Researcher: The target is Integration host factor-like helix-two turn-helix domain-containing protein: MVLKDLSDEDRAKARAKALEARTRRASIKNEFATGNLTISQILELVPSDEAVGRLRVGELLEALPGVGTVRASTIMHKLGISESRRMRGLGRKQKNALTEYFSTDSKSNSRAR

The starting antibody Fv, numbered sequentially along each chain, is: VH: EVQLVQSGAEVKKPGASVKVSCKASGYTLTDDYMYWVRQAPGQGLEWIGEIRTDSGTTNFNEKFKSRATLTVDTSTSTAYLELSSLRSEDTAVYYCARGDRFEYWGQGTLVTVSS VL: DIQMTQSPSSLSASVGDRVTITCKASQNIKKYLAWFQQKPGKAPKGLIRSASILQSGVPSRFSGSGSGTDFTLTISSLQPEDFATYYCQQKEDDPYTFGQGTKVEIK

Predicted complex (target, then binder):
């Protein structure tokens, strides 16, 4: 019987978890960019998904077609969200503001932004 | 103006606990973080952790996670840091700071741990 | 943990001097770097956030630059009230670590 070094096993587990988190965040950004996930759906993931919780709001917005650094910053300023804020750090009012901002683009609301 | 006023200096023995308060005035606690940072005498600054003021959700520097507790009492606009199992190396000035921008700081609370 | 290394550890300068302090991160922290000023017996005060954004009420003689791993705080014309210790802090990843500080003293 060969006993494995618990320190080596712990390091391997940590590396796998880090890769999994990076992959998860990239997937979420892509699904947001393509319209497969809404901002509301992503917000609902935060309590149970550590990787999503650590995603920066500005980086998520920048995943959208036509939204670069300047436009993401403008949106976040309008919504009262600081440039370094992570999804897990959004308060109730900020979550509502984000959801409302993106809901004004729905087909059921024909008004321009 | 926004002010963060902390509780007074404390002297503790090794193994004890300390609870430092940080009262906000000039505004109500809102959708923001309260941060806790410490500075040992003659040393630099060390981030302890953070608490989201609307939900009480916390995140800690792993170094402190087993011994530190952060809470907020919204009715009194007061945040608290409790640090247990104190050691001599916990002697420091403990600061609260508001927001992602760290734009408002409390005056600091000296905690001295000695036998 | 991300280590932050400041240079120099201390410096002496005269009123009116241009002062440059550097901060180096052990890994890429993008723009998530802040600068703080601390005077003896006082709490730190935020000067710069996101590498280059001046905090409200901070004099325009203070500026920050850099991204990635190498960052600079510049005081274009040192004033008597600027003699203090300066700290950088990264906010890319927790724990949000500080540099060891740079003490700026009167020559």
């Amino acid at each position: 019987m060969v006993l494995k070094d618990l320190s080596d096993e712990d390091r391997a587990k940590a590396r796998a978890k880090a890769l999994e988190a990076r992959t998860r965040r990239a997937s979420i950004k892509n699904e947001f960019a393509t319209g497969n996930l809404t901002i509301s759906q992503i917000l609902e993931l935060v309590p149970s998904d550590e990787a999503v919780g650590r995603l920066r709001v500005g980086e998520l917005l920048e995943a959208l077609p036509g939204v670069g650094t300047v436009r993401a910053s403008t949106i976040m300023h309008k919504l009262g969200i600081s440039e370094s804020r992570r999804m897990r750090g959004l308060g109730r009012k900020q979550k509502n503001a984000l959801t409302e901002y993106f809901s004004t683009d729905s087909k059921s609301n024909s008004r321009a932004r | 103006e926004v002010q963060l006023v902390q509780s007074g200096a404390e002297v503790k023995k090794p193994g004890a606990s300390v609870k430092v308060s940080c009262k906000a005035s000039g505004y109500t606690l809102t959708d923001d973080y309260m941060y806790w940072v410490r500075q040992a005498p003659g040393q630099g600054l060390e981030w302890i952790g953070e608490i989201r003021t609307d939900s009480g959700t916390t995140n800690f520097n792993e170094k402190f996670k087993s011994r530190a507790t952060l809470t907020v009492d919204t009715s009194t606009s007061t945040a608290y840091l409790e640090l247990s199992s104190l050691r001599s190396e916990d002697t420091a000035v403990y600061y609260c700071a508001r927001g992602d921008r760290f734009e408002y700081w409390g005056q600091g609370t000296l905690v001295t741990v000695s036998s | 943990d991300i280590q932050m290394t400041q240079s120099p550890s201390s410096l002496s300068a005269s009123v009116g001097d241009r002062v440059t302090i550097t901060c180096k991160a052990s890994q890429n922290i993008k723009k998530y770097l802040a600068w703080f000023q601390q005077k003896p017996g006082k709490a730190p005060k935020g000067l710069i956030r996101s590498a280059s954004i001046l905090q409200s009420g901070v004099p325009s003689r203070f500026s920050g630059s850099g991204s990635g791993t190498d960052f600079t705080l510049t005081i274009s014309s040192l004033q008597p009230e600027d003699f203090a210790t300066y700290y950088c802090q990264q906010k890319e990843d927790d724990p949000y670590t500080f540099g060891q500080g740079t003490k700026v003293e009167i020559k």

Modeller: All structures and outcomes here are computed predictions of the interface, with no experiment behind them.

Researcher: The first trial pairs heavy-chain D to G at position 100 with light-chain Y to D at position 32. What happens?

Modeller: It comes out far behind the starting design, which remains the reference, our running best. There, heavy-chain D100 forms a salt bridge with target R85 and a hydrogen bond with S82, while light-chain Y32 rests against target R56 and S84. The variant has no reliable pose, perhaps because it loses both that carboxylate and the ring.

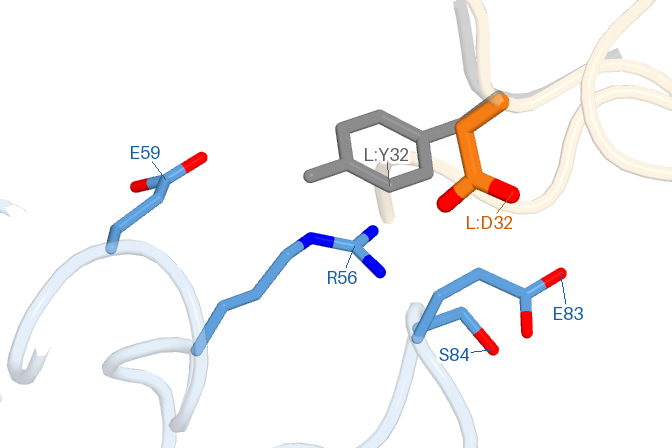
Light-chain Y to D at position 32 is overlaid on the reference pose, with the old side chain gray, the new orange, and target R56, E59, E83 and S84 blue. Throughout, dashed lines are the polar contacts of just the one model drawn; the text follows the consensus of the predictions, so the two can differ.

Researcher: What about heavy-chain Y to Q at position 33 and D to Y at position 100?

Modeller: That falls far behind in the prediction. Heavy-chain Y33 lies against target R85 and G89. Glutamine lacks its flat surface, and tyrosine cannot supply D100's charge. Either could matter, but the new contacts are uncertain.

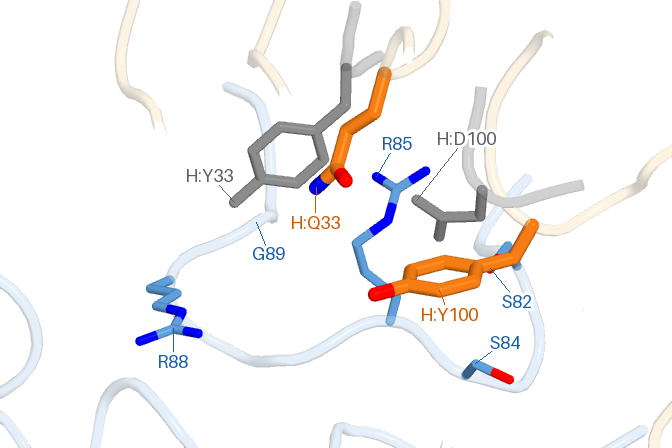
Heavy-chain Y to Q at position 33 and D to Y at position 100 appear with target S82, R85 and G89.

Researcher: And heavy-chain Y to F at position 33, with light-chain D to Q at position 94?

Modeller: It comes out behind, without a dependable pose. Phenylalanine keeps the ring but drops the hydroxyl. Neutral glutamine cannot reproduce light-chain D94's salt bridges to target R54 and R88, a plausible cost that this pair does not isolate.

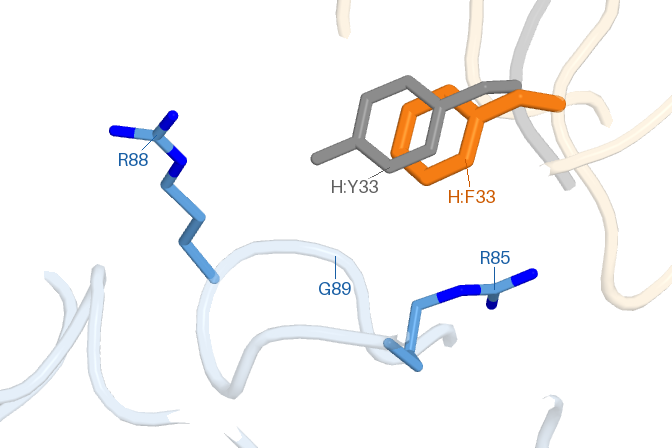
Heavy-chain Y to F at position 33 is shown with target R85, R88 and G89.

Researcher: Next come heavy-chain R to L at position 52 and S to T at position 55, plus light-chain Y to L at position 96.

Modeller: This comes out ahead and becomes the reference. Heavy-chain L52 keeps arginine's contact with target G89 but loses its hydrogen bond to the L90 backbone, while heavy-chain D54 gains contact with target G91. Neither residue at heavy-chain 55 engages steadily, and light-chain 96 gives up only a glancing touch on target R86 and R88. Removing a positive charge beside this basic surface may help.

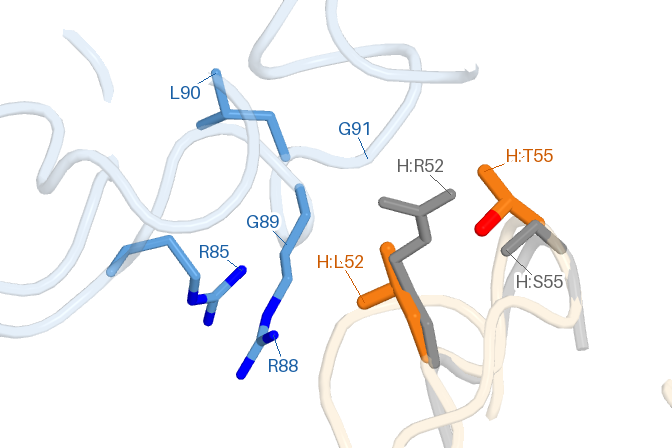
Heavy-chain R to L at position 52 and S to T at position 55 appear with target G89, L90 and G91.

Researcher: How about heavy-chain D to Y at position 32 and D to N at position 100, with light-chain D to Y at position 94?

Modeller: The prediction puts it far behind. In the reference, both heavy-chain aspartates pair with target R85, and light-chain D94 with target R54 and R88. All the replacements are neutral, which probably explains why no convincing pose emerges.

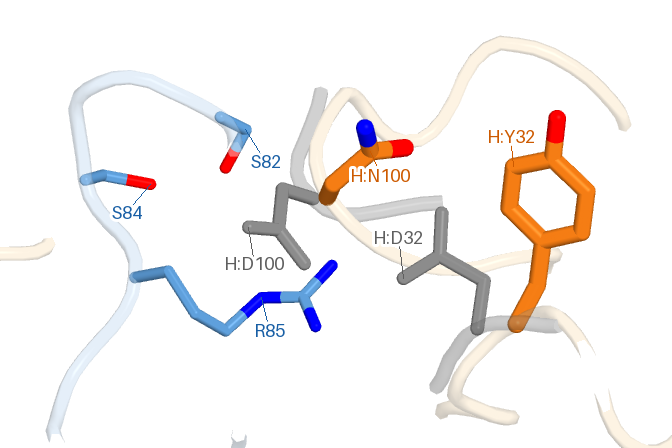
Heavy-chain D to Y at position 32 and D to N at position 100 are overlaid on the reference pose near target S82, S84 and R85.

Researcher: Suppose we take heavy-chain L to R at position 52 and light-chain L to Y at position 96?

Modeller: That lands far behind. Heavy-chain L52 touches target G89 and light-chain L96 has no stable partner, while the restored residues cannot be placed reliably. Only heavy-chain T55 now differs from the start, so the earlier gain seems to need one or both leucines.

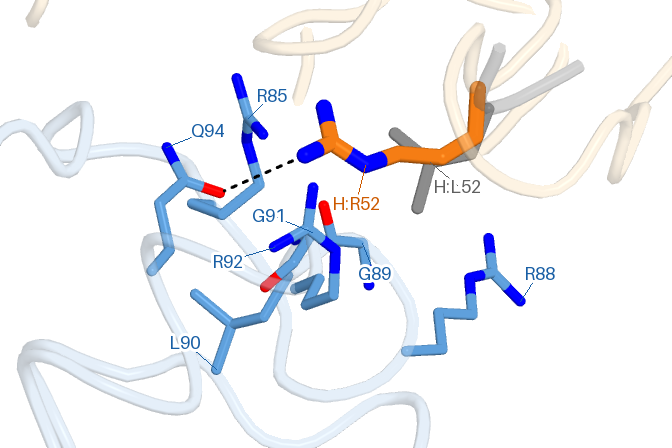
Heavy-chain L to R at position 52 is drawn with target R88, G89 and L90.

Researcher: What of heavy-chain L to Y at position 52 with light-chain K to L at position 91?

Modeller: It moves ahead in the prediction, and both replacements enter the reference. Heavy-chain Y52 still meets target G89 and adds packing and a hydrogen bond with R88, as a ring bearing a hydroxyl can. Light-chain L91 keeps the backbone hydrogen bond to target R56 while shedding a positive charge. Either may contribute.

Nearby, heavy-chain T30 and D31 gain hydrogen bonds to the backbone of target R92 and K93, respectively. Heavy-chain D54 trades its contacts with target G91 and the R92 backbone for a salt bridge to K95, and heavy-chain D100 loses its packing against target S82.

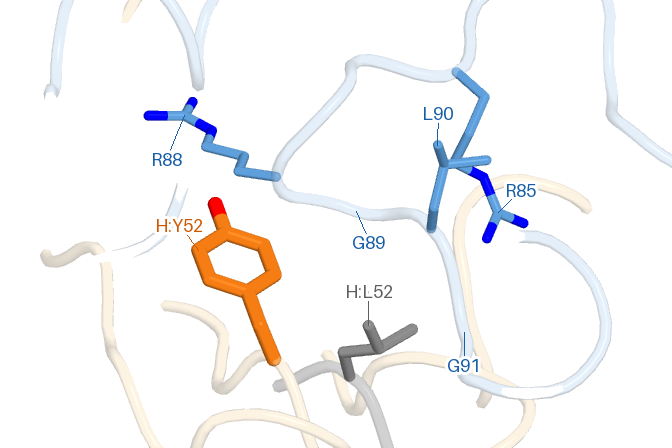
Heavy-chain L to Y at position 52 appears with target R85, R88 and G89.

Researcher: Now heavy-chain D to N at position 32 and Y to F at position 52, plus light-chain Y to H at position 32?

Modeller: Far behind, with the pose unresolved. Asparagine removes a charge paired with target R85, phenylalanine lacks the hydroxyl for bonding to R88, and histidine offers R56 and S84 a smaller ring. Their separate effects are unknown.

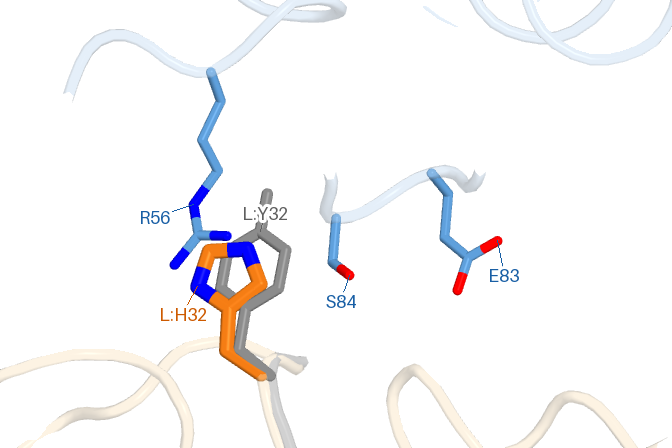
Light-chain Y to H at position 32 is overlaid on the reference pose beside target R56, E83 and S84.

Researcher: Take heavy-chain D to N at position 31, with light-chain Y to F at position 32 and R to S at position 49.

Modeller: This also comes out far behind and cannot be positioned with confidence. In the reference, heavy-chain D31 bonds to the target K93 backbone, light-chain Y32 meets target R56 and S84, and light-chain framework residue R49 pairs with target E83. Losing that salt bridge is one possible cause.

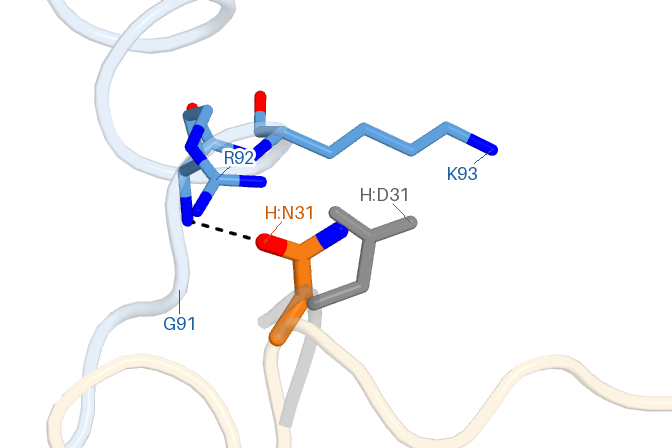
Heavy-chain D to N at position 31 is shown with target G91, R92 and K93.

Researcher: What follows from heavy-chain E to D at position 50, with light-chain E to D at position 92 and D to N at position 93?

Modeller: The variant trails far behind. Heavy-chain E50 only grazes target R88, but light-chain E92 and D93 form salt bridges with target R56 and R54, respectively. A shorter acid may not reach, and an amide has no charge, though there is no trustworthy pose to confirm this explanation.

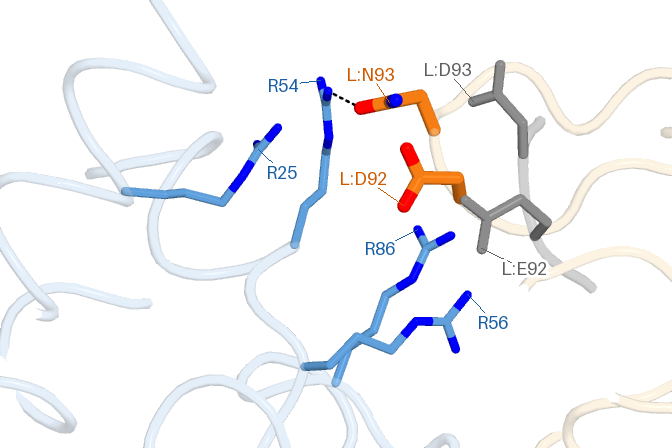
Light-chain E to D at position 92 and D to N at position 93 appear with target R54, R56 and R86.

Researcher: And light-chain L to F at position 91 with E to R at position 92?

Modeller: Far behind in the prediction, with no clear placement. Light-chain L91 and E92 use their backbones to bond to target R56 and R86, respectively. Arginine would turn E92's attraction to R56 into repulsion, and phenylalanine may crowd the loop.

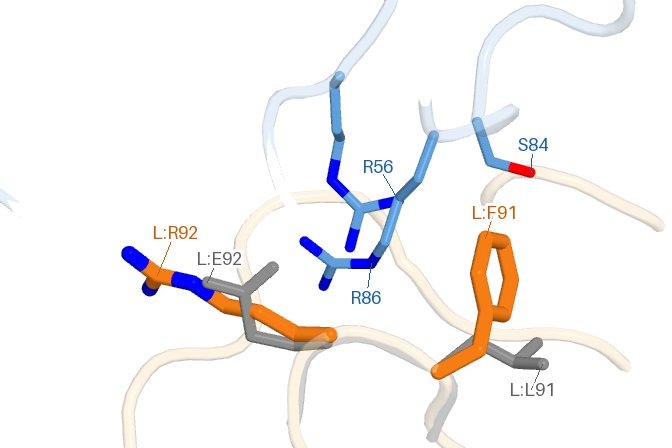
Light-chain L to F at position 91 and E to R at position 92 are overlaid on the reference pose near target R56, S84 and R86.

Researcher: How do light-chain S to G at position 50 and D to Q at position 94 fare?

Modeller: They come out far behind, leaving the pose in doubt. Glycine has no side chain to replace serine's hydrogen bond and packing with target E83, and glutamine again removes the charge facing target R54 and R88. Both losses could count.

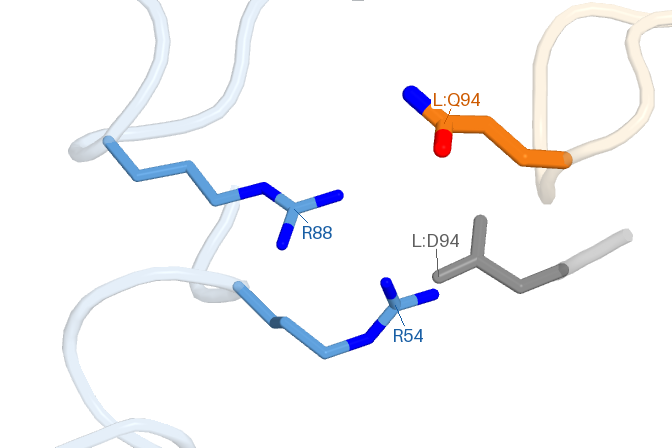
Light-chain D to Q at position 94 is drawn with target R54 and R88.

Researcher: Then heavy-chain F to Y at position 102 and light-chain L to P at position 96?

Modeller: That pair comes out ahead and joins the reference. Neither position holds a steady target contact before or after. Heavy-chain R101 now approaches target R85, a like charge, so the contacts do not explain the gain.

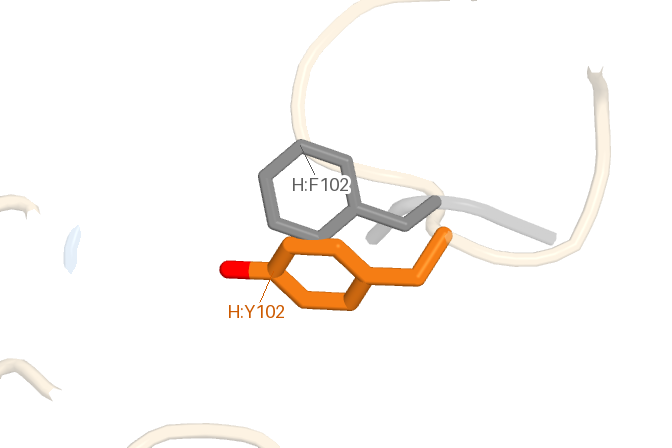
Heavy-chain F to Y at position 102 is shown, with no target residue close enough to draw.

Researcher: What about heavy-chain Y to W at position 33 and light-chain S to R at position 50?

Modeller: The prediction leaves it far behind, without a credible pose. Tryptophan may be too bulky where tyrosine meets target R85 and G89. Arginine could attract target E83, but may not fit where the small serine bonds to it.

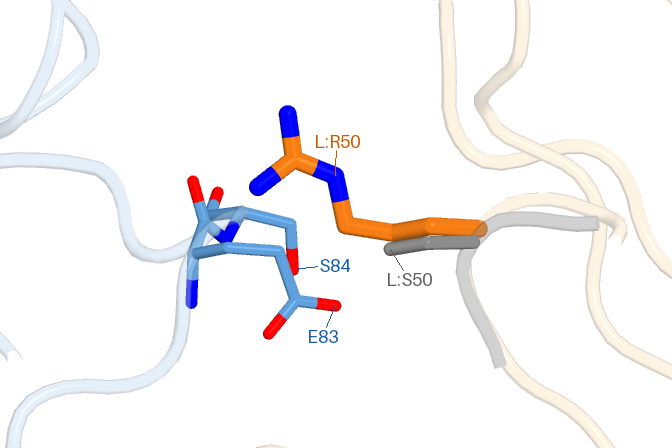
Light-chain S to R at position 50 is overlaid on the reference pose beside target E83 and S84.

Researcher: And heavy-chain T to E at position 30, D to S at position 31 and Y to H at position 33?

Modeller: It comes out far behind. Heavy-chain T30 and D31 bond to the backbone of target R92 and K93, whereas E30 merely brushes target K93, and S31 target G91. Heavy-chain H33 loses tyrosine's hold on target R85 and G89.

The pose shifts, breaking the heavy-chain links from D32 to target R85, Y52 to R88 and D54 to R92. New contacts, including a salt bridge from light-chain K30 to target E59, apparently do not compensate.

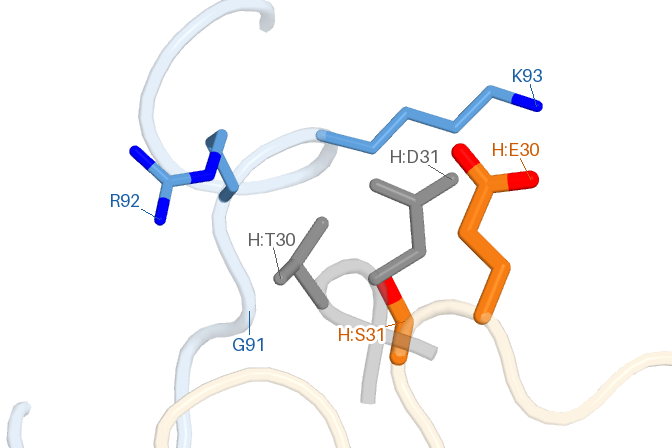
Heavy-chain T to E at position 30 and D to S at position 31 appear with target G91, R92 and K93.

Researcher: Which design is best overall?

Modeller: The current reference, far ahead of the start in the prediction. It carries heavy-chain Y52, T55 and Y102 with light-chain L91 and P96: VH: EVQLVQSGAEVKKPGASVKVSCKASGYTLTDDYMYWVRQAPGQGLEWIGEIYTDTGTTNFNEKFKSRATLTVDTSTSTAYLELSSLRSEDTAVYYCARGDRYEYWGQGTLVTVSS VL: DIQMTQSPSSLSASVGDRVTITCKASQNIKKYLAWFQQKPGKAPKGLIRSASILQSGVPSRFSGSGSGTDFTLTISSLQPEDFATYYCQQLEDDPPTFGQGTKVEIK

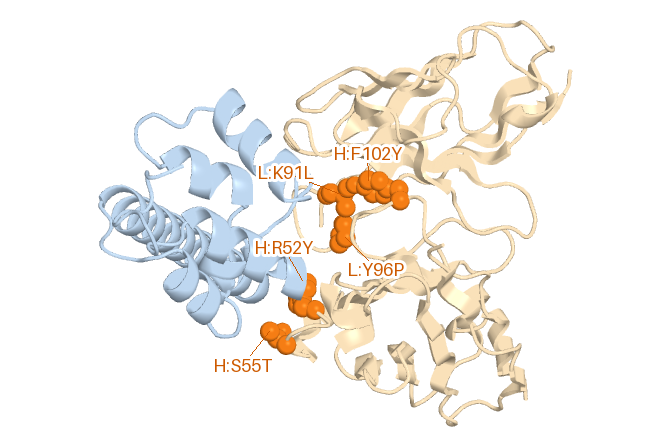
The final complex shows the target in pale blue and the binder in pale orange, with side chains that differ from the start as orange spheres.

Researcher: What does this target want from a binder?

Modeller: The predictions favor acids facing its basic surface: heavy-chain D32 and D100 at target R85, heavy-chain D54 at target R92 and K95, and light-chain E92, D93 and D94 across target R56, R54 and R88. They also favor tyrosines for packing at heavy-chain 33 and 52 and light-chain 32. Heavy-chain T30 and D31 hold the target backbone, light-chain R49 and the small, polar S50 meet the acidic target E83, and uncharged light-chain L91 bonds to target R56 through its backbone.

The predictions disfavor combinations that neutralize or reverse those acids, add positive charge near target arginines, or swap out those tyrosines. Because the replacements come in groups, each single-position preference remains an inference.